Biochemist: The target is an archaeal NusA-like transcription termination signal-binding factor: MVRIKLDTDSLRFVGLFESVTGARVKDCIVGNNKIIFVVEEGQAGLAIGRRGSNIVALQNKLNKKVEVIEFSQDPVKFASNIFHPAKLGRSYVSTDSSGNSILHLSPESDKGLVKSKFKYATQLIKRYHNITIVRLT

The starting nanobody, numbered sequentially, is: QVQLVQSGGGLVQAGGSLRLSCAASVRTFRIVLMGWYRQAPGKQRELVADILKNGIAYYADSGKGRFTISRDNAKNTVYLQMNRLKPEDTAVYYCHAFLKKGGPADAWGQGTQVTVSS

This is the structural model for those sequences.
Amino acid sequence: MVRIKLDTDSLRFVGLFESVTGARVKDCIVGNNKIIFVVEEGQAGLAIGRRGSNIVALQNKLNKKVEVIEFSQDPVKFASNIFHPAKLGRSYVSTDSSGNSILHLSPESDKGLVKSKFKYATQLIKRYHNITIVRLT
Amino acid sequence: QVQLVQSGGGLVQAGGSLRLSCAASVRTFRIVLMGWYRQAPGKQRELVADILKNGIAYYADSGKGRFTISRDNAKNTVYLQMNRLKPEDTAVYYCHAFLKKGGPADAWGQGTQVTVSS
Repeated sequence: MVRIKLDTDSLRFVGLFESVTGARVKDCIVGNNKIIFVVEEGQAGLAIGRRGSNIVALQNKLNKKVEVIEFSQDPVKFASNIFHPAKLGRSYVSTDSSGNSILHLSPESDKGLVKSKFKYATQLIKRYHNITIVRLT
Repeated sequence: QVQLVQSGGGLVQAGGSLRLSCAASVRTFRIVLMGWYRQAPGKQRELVADILKNGIAYYADSGKGRFTISRDNAKNTVYLQMNRLKPEDTAVYYCHAFLKKGGPADAWGQGTQVTVSS
């Protein structure tokens, strides 16, 4: 089963990324000036390359900023990865009486960065985890 | 060292066809993708098409539907079939390879003139 949700441009971007880095792409999000690659857990170092060389090369070829996010099976860790370098304090998952899973995030630094990423972070978290609601506390 | 040797090109009447070839000789470099750029007089060099080792191809709008890129991985060779050529396709065509050895690198062929007469 193909896990990548791809249009034509995304197929080319993923193919180029995997060929350059050797990392496996779990997801690719294409924005106006930025492409975000979610890589399989444990593969961020491979994706970035020595001294960031893979990222620099991809940015030059694609004429877009490239961001790498490492997937995690733990939704709290995944959120931390998405919001890097912003620091999150105590973050946790709770369940309400209706069975909804709520991910609670407590930004400790770079709150502007957290706010700017919040919409796409929420979409990405919900796509890969059984999280119904993401809240900043 | 990487060398890209181009062949093909020349003069053709509008509506005609040409096939460009580019063979790469590489030793320690891994070829990530190959393709063609073109440059007409007074214009900036522009991507025409490229193709990854796994066969995924991209076409710029100017040649979409008329041009086909393909590759022979055993020969490290890429081909551009150009059909229904128009005078505005007149340019010098440059083979390009995007490579990796430690860090990324670009290699360029010598260029070949394509001239489409009306």

All structures and binding effects here are computed predictions, and none has been measured.

The first round mutates the binder from D to Y at position 50 in CDR2 and K to S at position 100 in CDR3. What happens?

Structural biologist: The starting design has no reliable pose, so neither old residue has contacts to describe. The variant ranks lower and is dropped. Its placement is also uncertain, leaving the result unexplained.

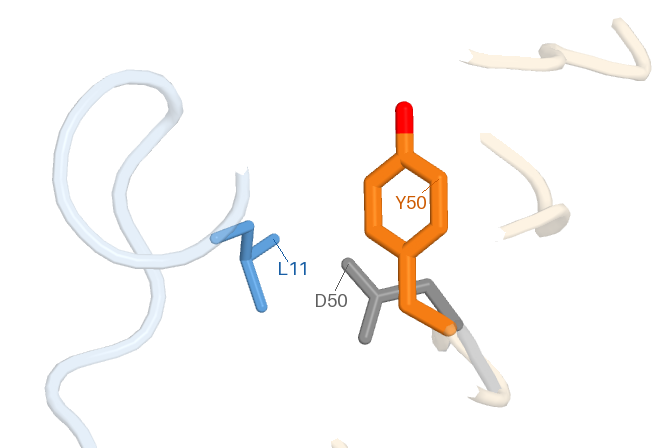
D to Y at position 50 near target L11, with the old binder laid onto the new pose; close-ups show old side chains gray, new ones orange and target residues blue. The close-ups each come from a single predicted structure, whose polar contacts are dashed; the text follows the consensus of the predictions, so the two can differ.

Biochemist: What about G to D at position 102 in CDR3, again with no known contacts?

Structural biologist: Predicted binding is improved, making this the best design so far. The nanobody now has a credible pose, but D102 makes no consistent target contact. Replacing flexible glycine might help organize the loop.

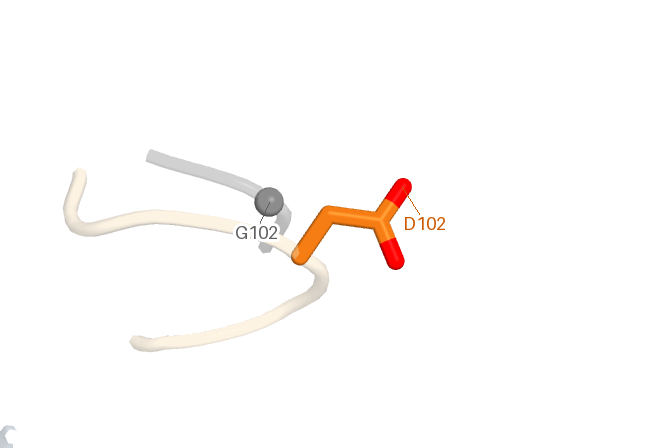
G to D at position 102, with no target residue close enough to draw.

Biochemist: In CDR2, I56 rests against target R12. How does I to F at position 56 fare?

Structural biologist: It is predicted to bind worse and is not kept. The pose becomes uncertain, so the contacts offer no explanation.

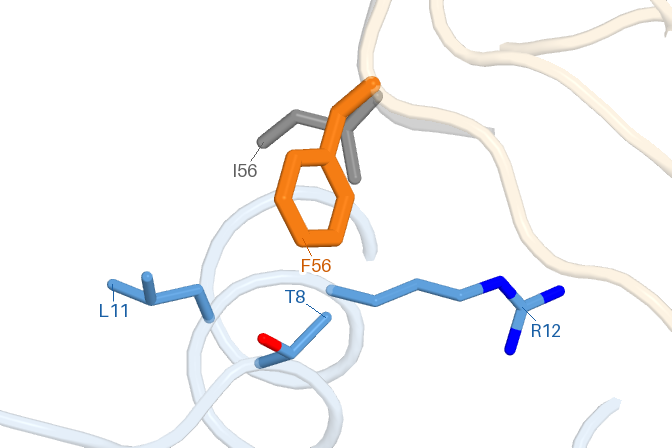
I to F at position 56, with target T8, L11 and R12.

Biochemist: Next come R to N at position 30 in CDR1, and F to K at position 98 and P to L at position 104 in CDR3. What do the old residues touch?

Structural biologist: R30 hydrogen-bonds to the backbone of target S19. F98 lies against target L16, V20, A57 and K61, and P104 against target S53 and A57. The modelled interaction gets weaker, with no dependable pose, and the mutations are dropped. Lysine may be unwelcome on a largely hydrophobic patch beside another lysine, but any of the three could be responsible.

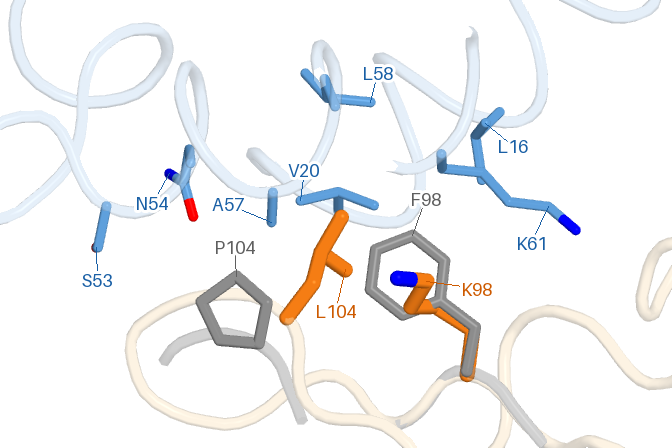
P to L at position 104 and F to K at position 98, laid onto the earlier pose, with target L16, V20, S53, A57 and K61.

Biochemist: This round combines I to F at position 56, F to L at position 98 and K to Y at position 100. I56 and F98 sit as before, and K100 hydrogen-bonds to the backbone of target V20. What is the result?

Structural biologist: It ranks far higher, and all three mutations carry forward. Y100 lies against target V20 and N54 and hydrogen-bonds to N54. F56 covers target L11 as well as R12, while L98 only grazes target L16 and V20. Tyrosine plausibly suits this spot by pairing a hydrophobic ring with a polar tip, and the smaller leucine may give it room. No mutation can take sole credit, and F56, which ranked lower alone, evidently depends on context.

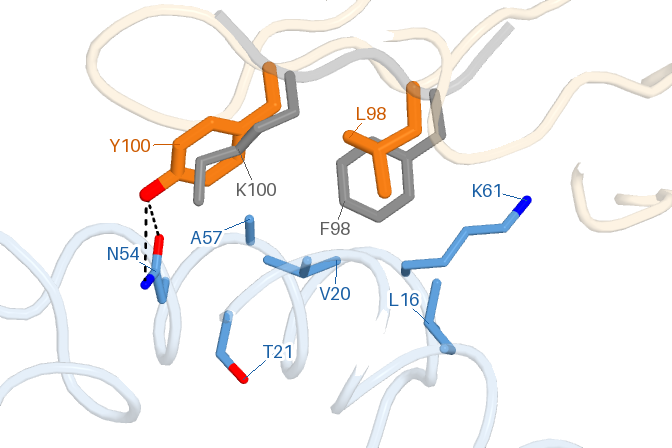
F to L at position 98 and K to Y at position 100, with target L16, V20, N54, A57 and K61.

Biochemist: V32 in CDR1 nestles against target S19 and V20. What does V to L at position 32 do?

Structural biologist: It is predicted to destabilize the complex greatly, so valine stays. L32 touches only target V20. Binder R30 loses its hydrogen bond to target S19, and binder Y100 loses both its contact with V20 and its bond to N54. The longer side chain probably displaces its neighbours from a snug site.

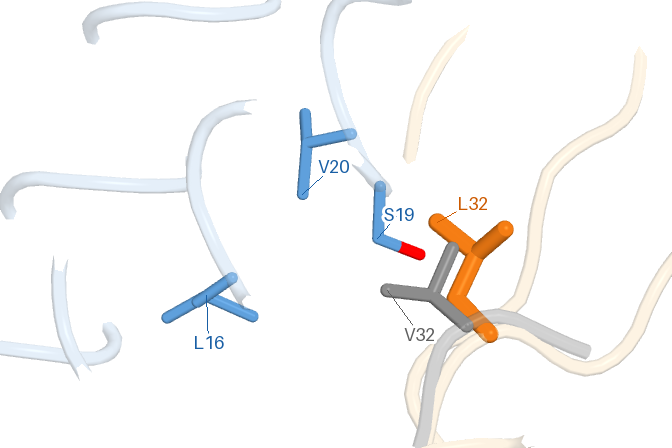
V to L at position 32, with target L16, S19 and V20.

Biochemist: L52 in CDR2 sits on target G15 and L16. And L to F at position 52?

Structural biologist: Predicted binding is sharply reduced, no convincing pose remains, and leucine is retained. Glycine leaves a shallow space on the target helix that may fit leucine but not a rigid ring.

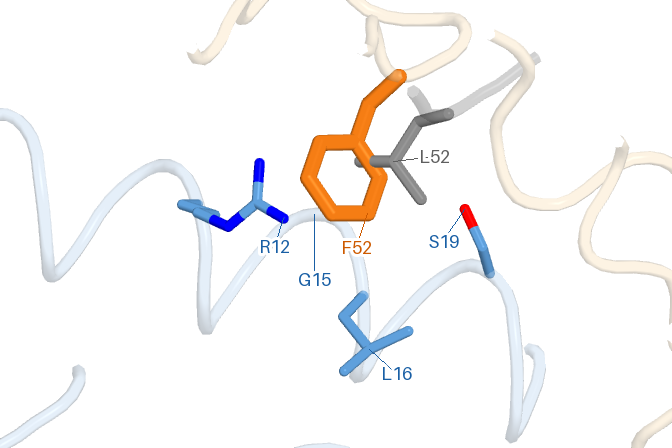
L to F at position 52, with target R12, G15, L16 and S19.

Biochemist: Now take L to P at position 33 in CDR1, L to F at position 52 and P to L at position 104. L33 leans on target K61, L52 on target G15 and L16, and P104 on target S53 and A57. How does that compare?

Structural biologist: It ranks far lower, cannot be placed reliably and is discarded. F52 has that effect alone, so we learn little about the other two, although proline could distort the backbone at 33.

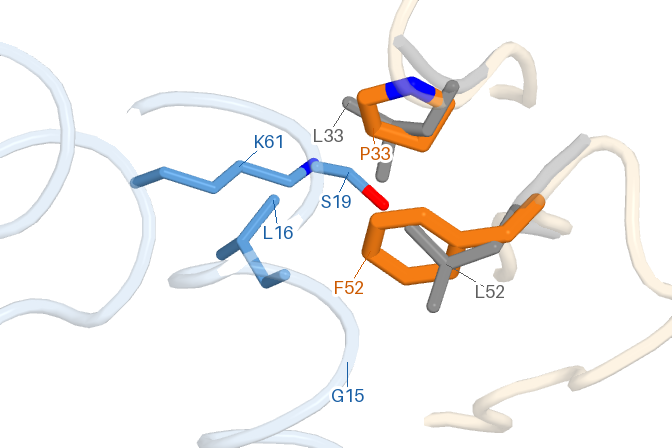
L to F at position 52 and L to P at position 33, laid onto the earlier pose, with target G15, L16, S19 and K61.

Biochemist: With P104 against target S53 and A57, what comes of P to W at position 104?

Structural biologist: The modelled interaction gets much weaker, so proline stays. W104 touches target V20 and A57 and hydrogen-bonds to N54, while binder Y100 loses its hold on V20 and N54. Tryptophan appears to compete for the tyrosine's site, so its new contacts come at a neighbour's expense.

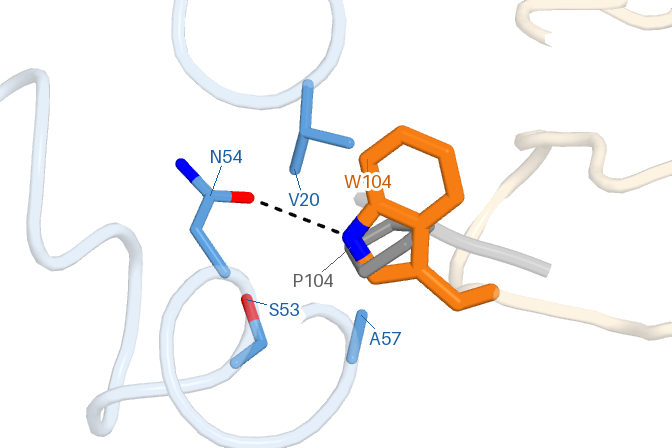
P to W at position 104, with target V20, S53, N54 and A57.

Biochemist: Another round has L to D at position 33, L to Y at position 52 and F to Y at position 56. The old residues meet the target at K61, at G15 and L16, and at L11 and R12, respectively. What is predicted?

Structural biologist: The variant is predicted to bind much worse and is set aside. It has no trustworthy pose, so no salt bridge from D33 to target K61 can be inferred. Y52 may repeat phenylalanine's trouble with bulk, but the effects cannot be separated.

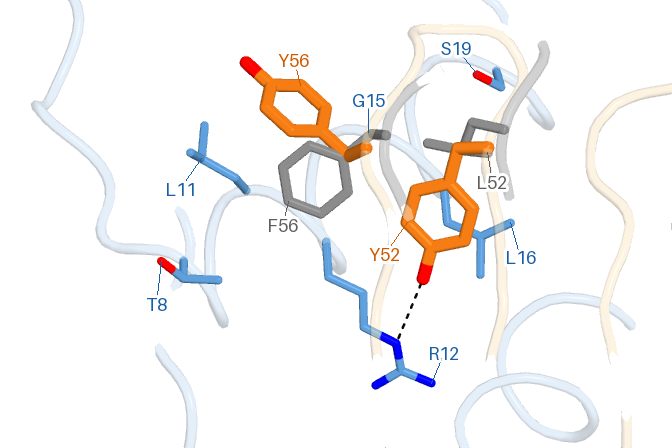
L to Y at position 52 and F to Y at position 56, with target L11, R12, G15 and L16.

Biochemist: What about L to Y at position 33 alone, replacing the leucine against target K61?

Structural biologist: Predicted binding is greatly reduced, with the placement unresolved, and L33 remains. Leucine may fit the hydrocarbon stem of that lysine in a way the bulkier tyrosine cannot.

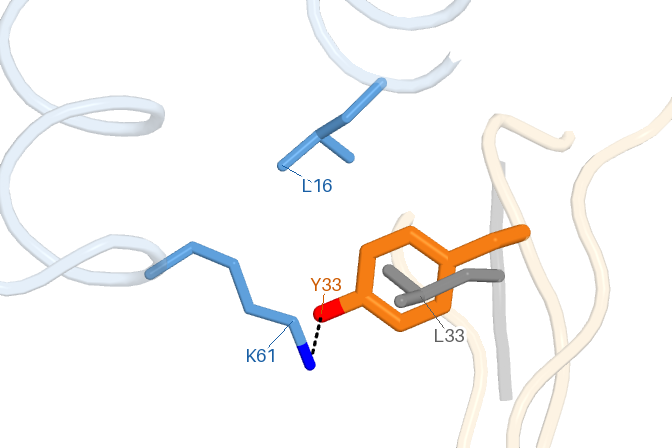
L to Y at position 33, with target L16 and K61.

Biochemist: Consider V to L at position 32 with Y to K at position 100. V32 touches target S19 and V20, while Y100 engages target V20 and N54. Where does that rank?

Structural biologist: It ranks far lower, and neither mutation is kept. L32 again touches only target V20, and binder R30 again loses its bond to target S19. K100 bonds to the V20 backbone but leaves N54 unattended. That may hurt, though L32 alone already causes a large predicted loss.

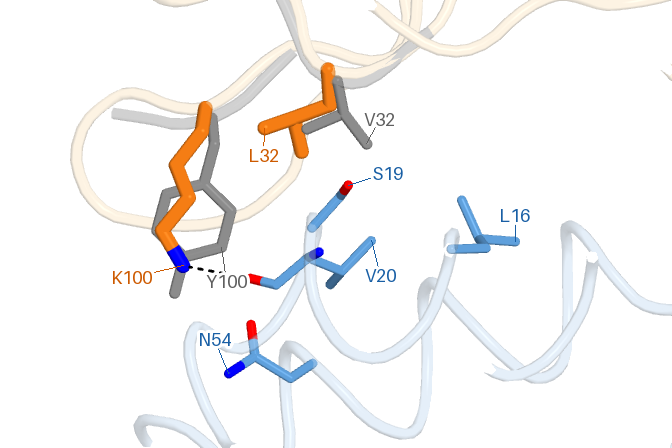
Y to K at position 100 and V to L at position 32, with target L16, S19, V20 and N54.

Biochemist: Neither T28 in CDR1 nor D106 in CDR3 touches the target consistently. What follows from T to N at position 28 and D to N at position 106?

Structural biologist: Together they are predicted to stabilize the complex, giving a new best design so far. Neither asparagine makes a lasting target contact, so any benefit is presumably indirect, perhaps through loop shape or the removal of a negative charge.

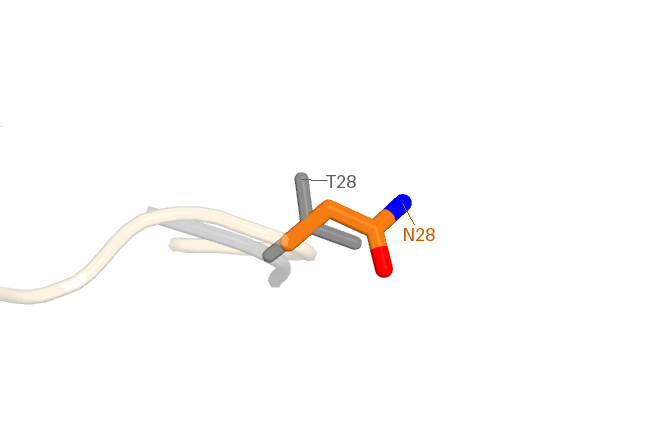
T to N at position 28, with no target residue close enough to draw.

Biochemist: Then there are R to P at position 30, D to I at position 50 and Y to G at position 100. What are the old residues doing?

Structural biologist: R30 hydrogen-bonds to the backbone of target S19 and V20, D50 forms salt bridges with target R12 and K61, and Y100 holds target V20 and N54. The modelled interaction becomes far weaker, the pose is indeterminate, and the variant is dropped. None of the replacements can make those side-chain bonds, which likely matters, though their shares are unknown.

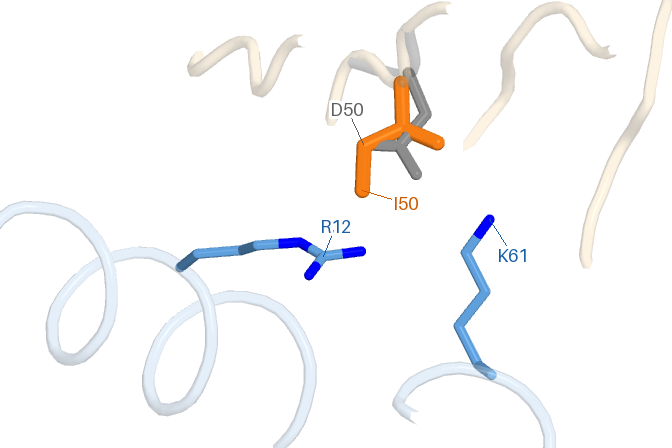
D to I at position 50, laid onto the earlier pose, with target R12 and K61.

Biochemist: How about F to L at position 56, Y to N at position 58 in CDR2, and D to S at position 102? F56 covers target L11 and R12, Y58 flanks R12, and D102 now brushes target R50.

Structural biologist: This is predicted to bind worse and is not adopted. L56 only skims target L11 and R12, N58 still meets R12, and S102 remains marginal at target R50. Losing aromatic faces around R12 is a plausible cause, but no mutation is isolated.

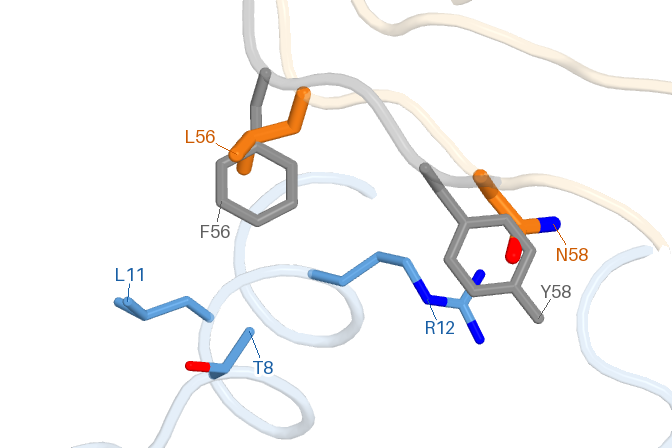
F to L at position 56 and Y to N at position 58, with target T8, L11 and R12.

Biochemist: Which design is best overall?

Structural biologist: The one carrying N28, F56, L98, Y100, D102 and N106. It ranks far higher than the start, with a moderately confident predicted interface. Its sequence is: QVQLVQSGGGLVQAGGSLRLSCAASVRNFRIVLMGWYRQAPGKQRELVADILKNGFAYYADSGKGRFTISRDNAKNTVYLQMNRLKPEDTAVYYCHALLYKDGPANAWGQGTQVTVSS

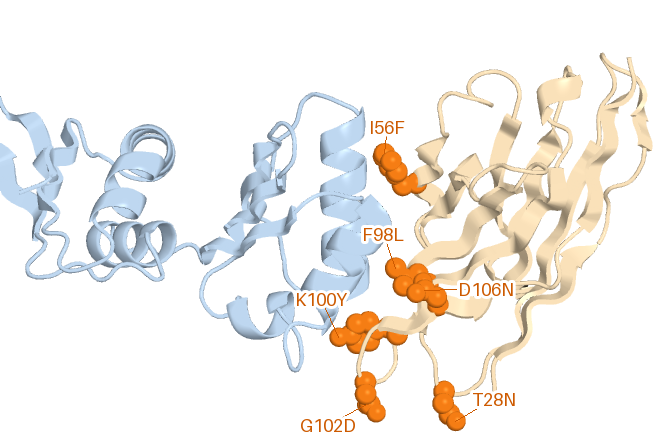
The whole final complex, with the target pale blue, the binder pale orange and side chains that differ from the start as orange spheres.

Biochemist: So what does this target want from a binder?

Structural biologist: The predictions favor a close fit to its helices, with compact side chains on the binder: V32 against target S19 and V20, L52 against G15 and L16, L33 against K61, and P104 against S53 and A57.

Around these, the favored binder has an acidic D50 between target R12 and K61, aromatic F56 and Y58 beside R12, and Y100 spanning target V20 and N54, accompanied by L98. Binder R30 bonds to the target backbone at S19 and V20, and the binder's framework Y37, never varied, bonds to target K61. The support for these roles comes from modelled contacts and combined mutations, so it is less direct. Binder D102, and N28 with N106, are favored despite little or no contact.

The clearest thing to avoid is extra bulk at binder positions 32, 33, 52 and 104, where each single enlargement tried brings a large predicted loss. The predictions also disfavor stripping the polar anchors at 30, 50 and 100 together.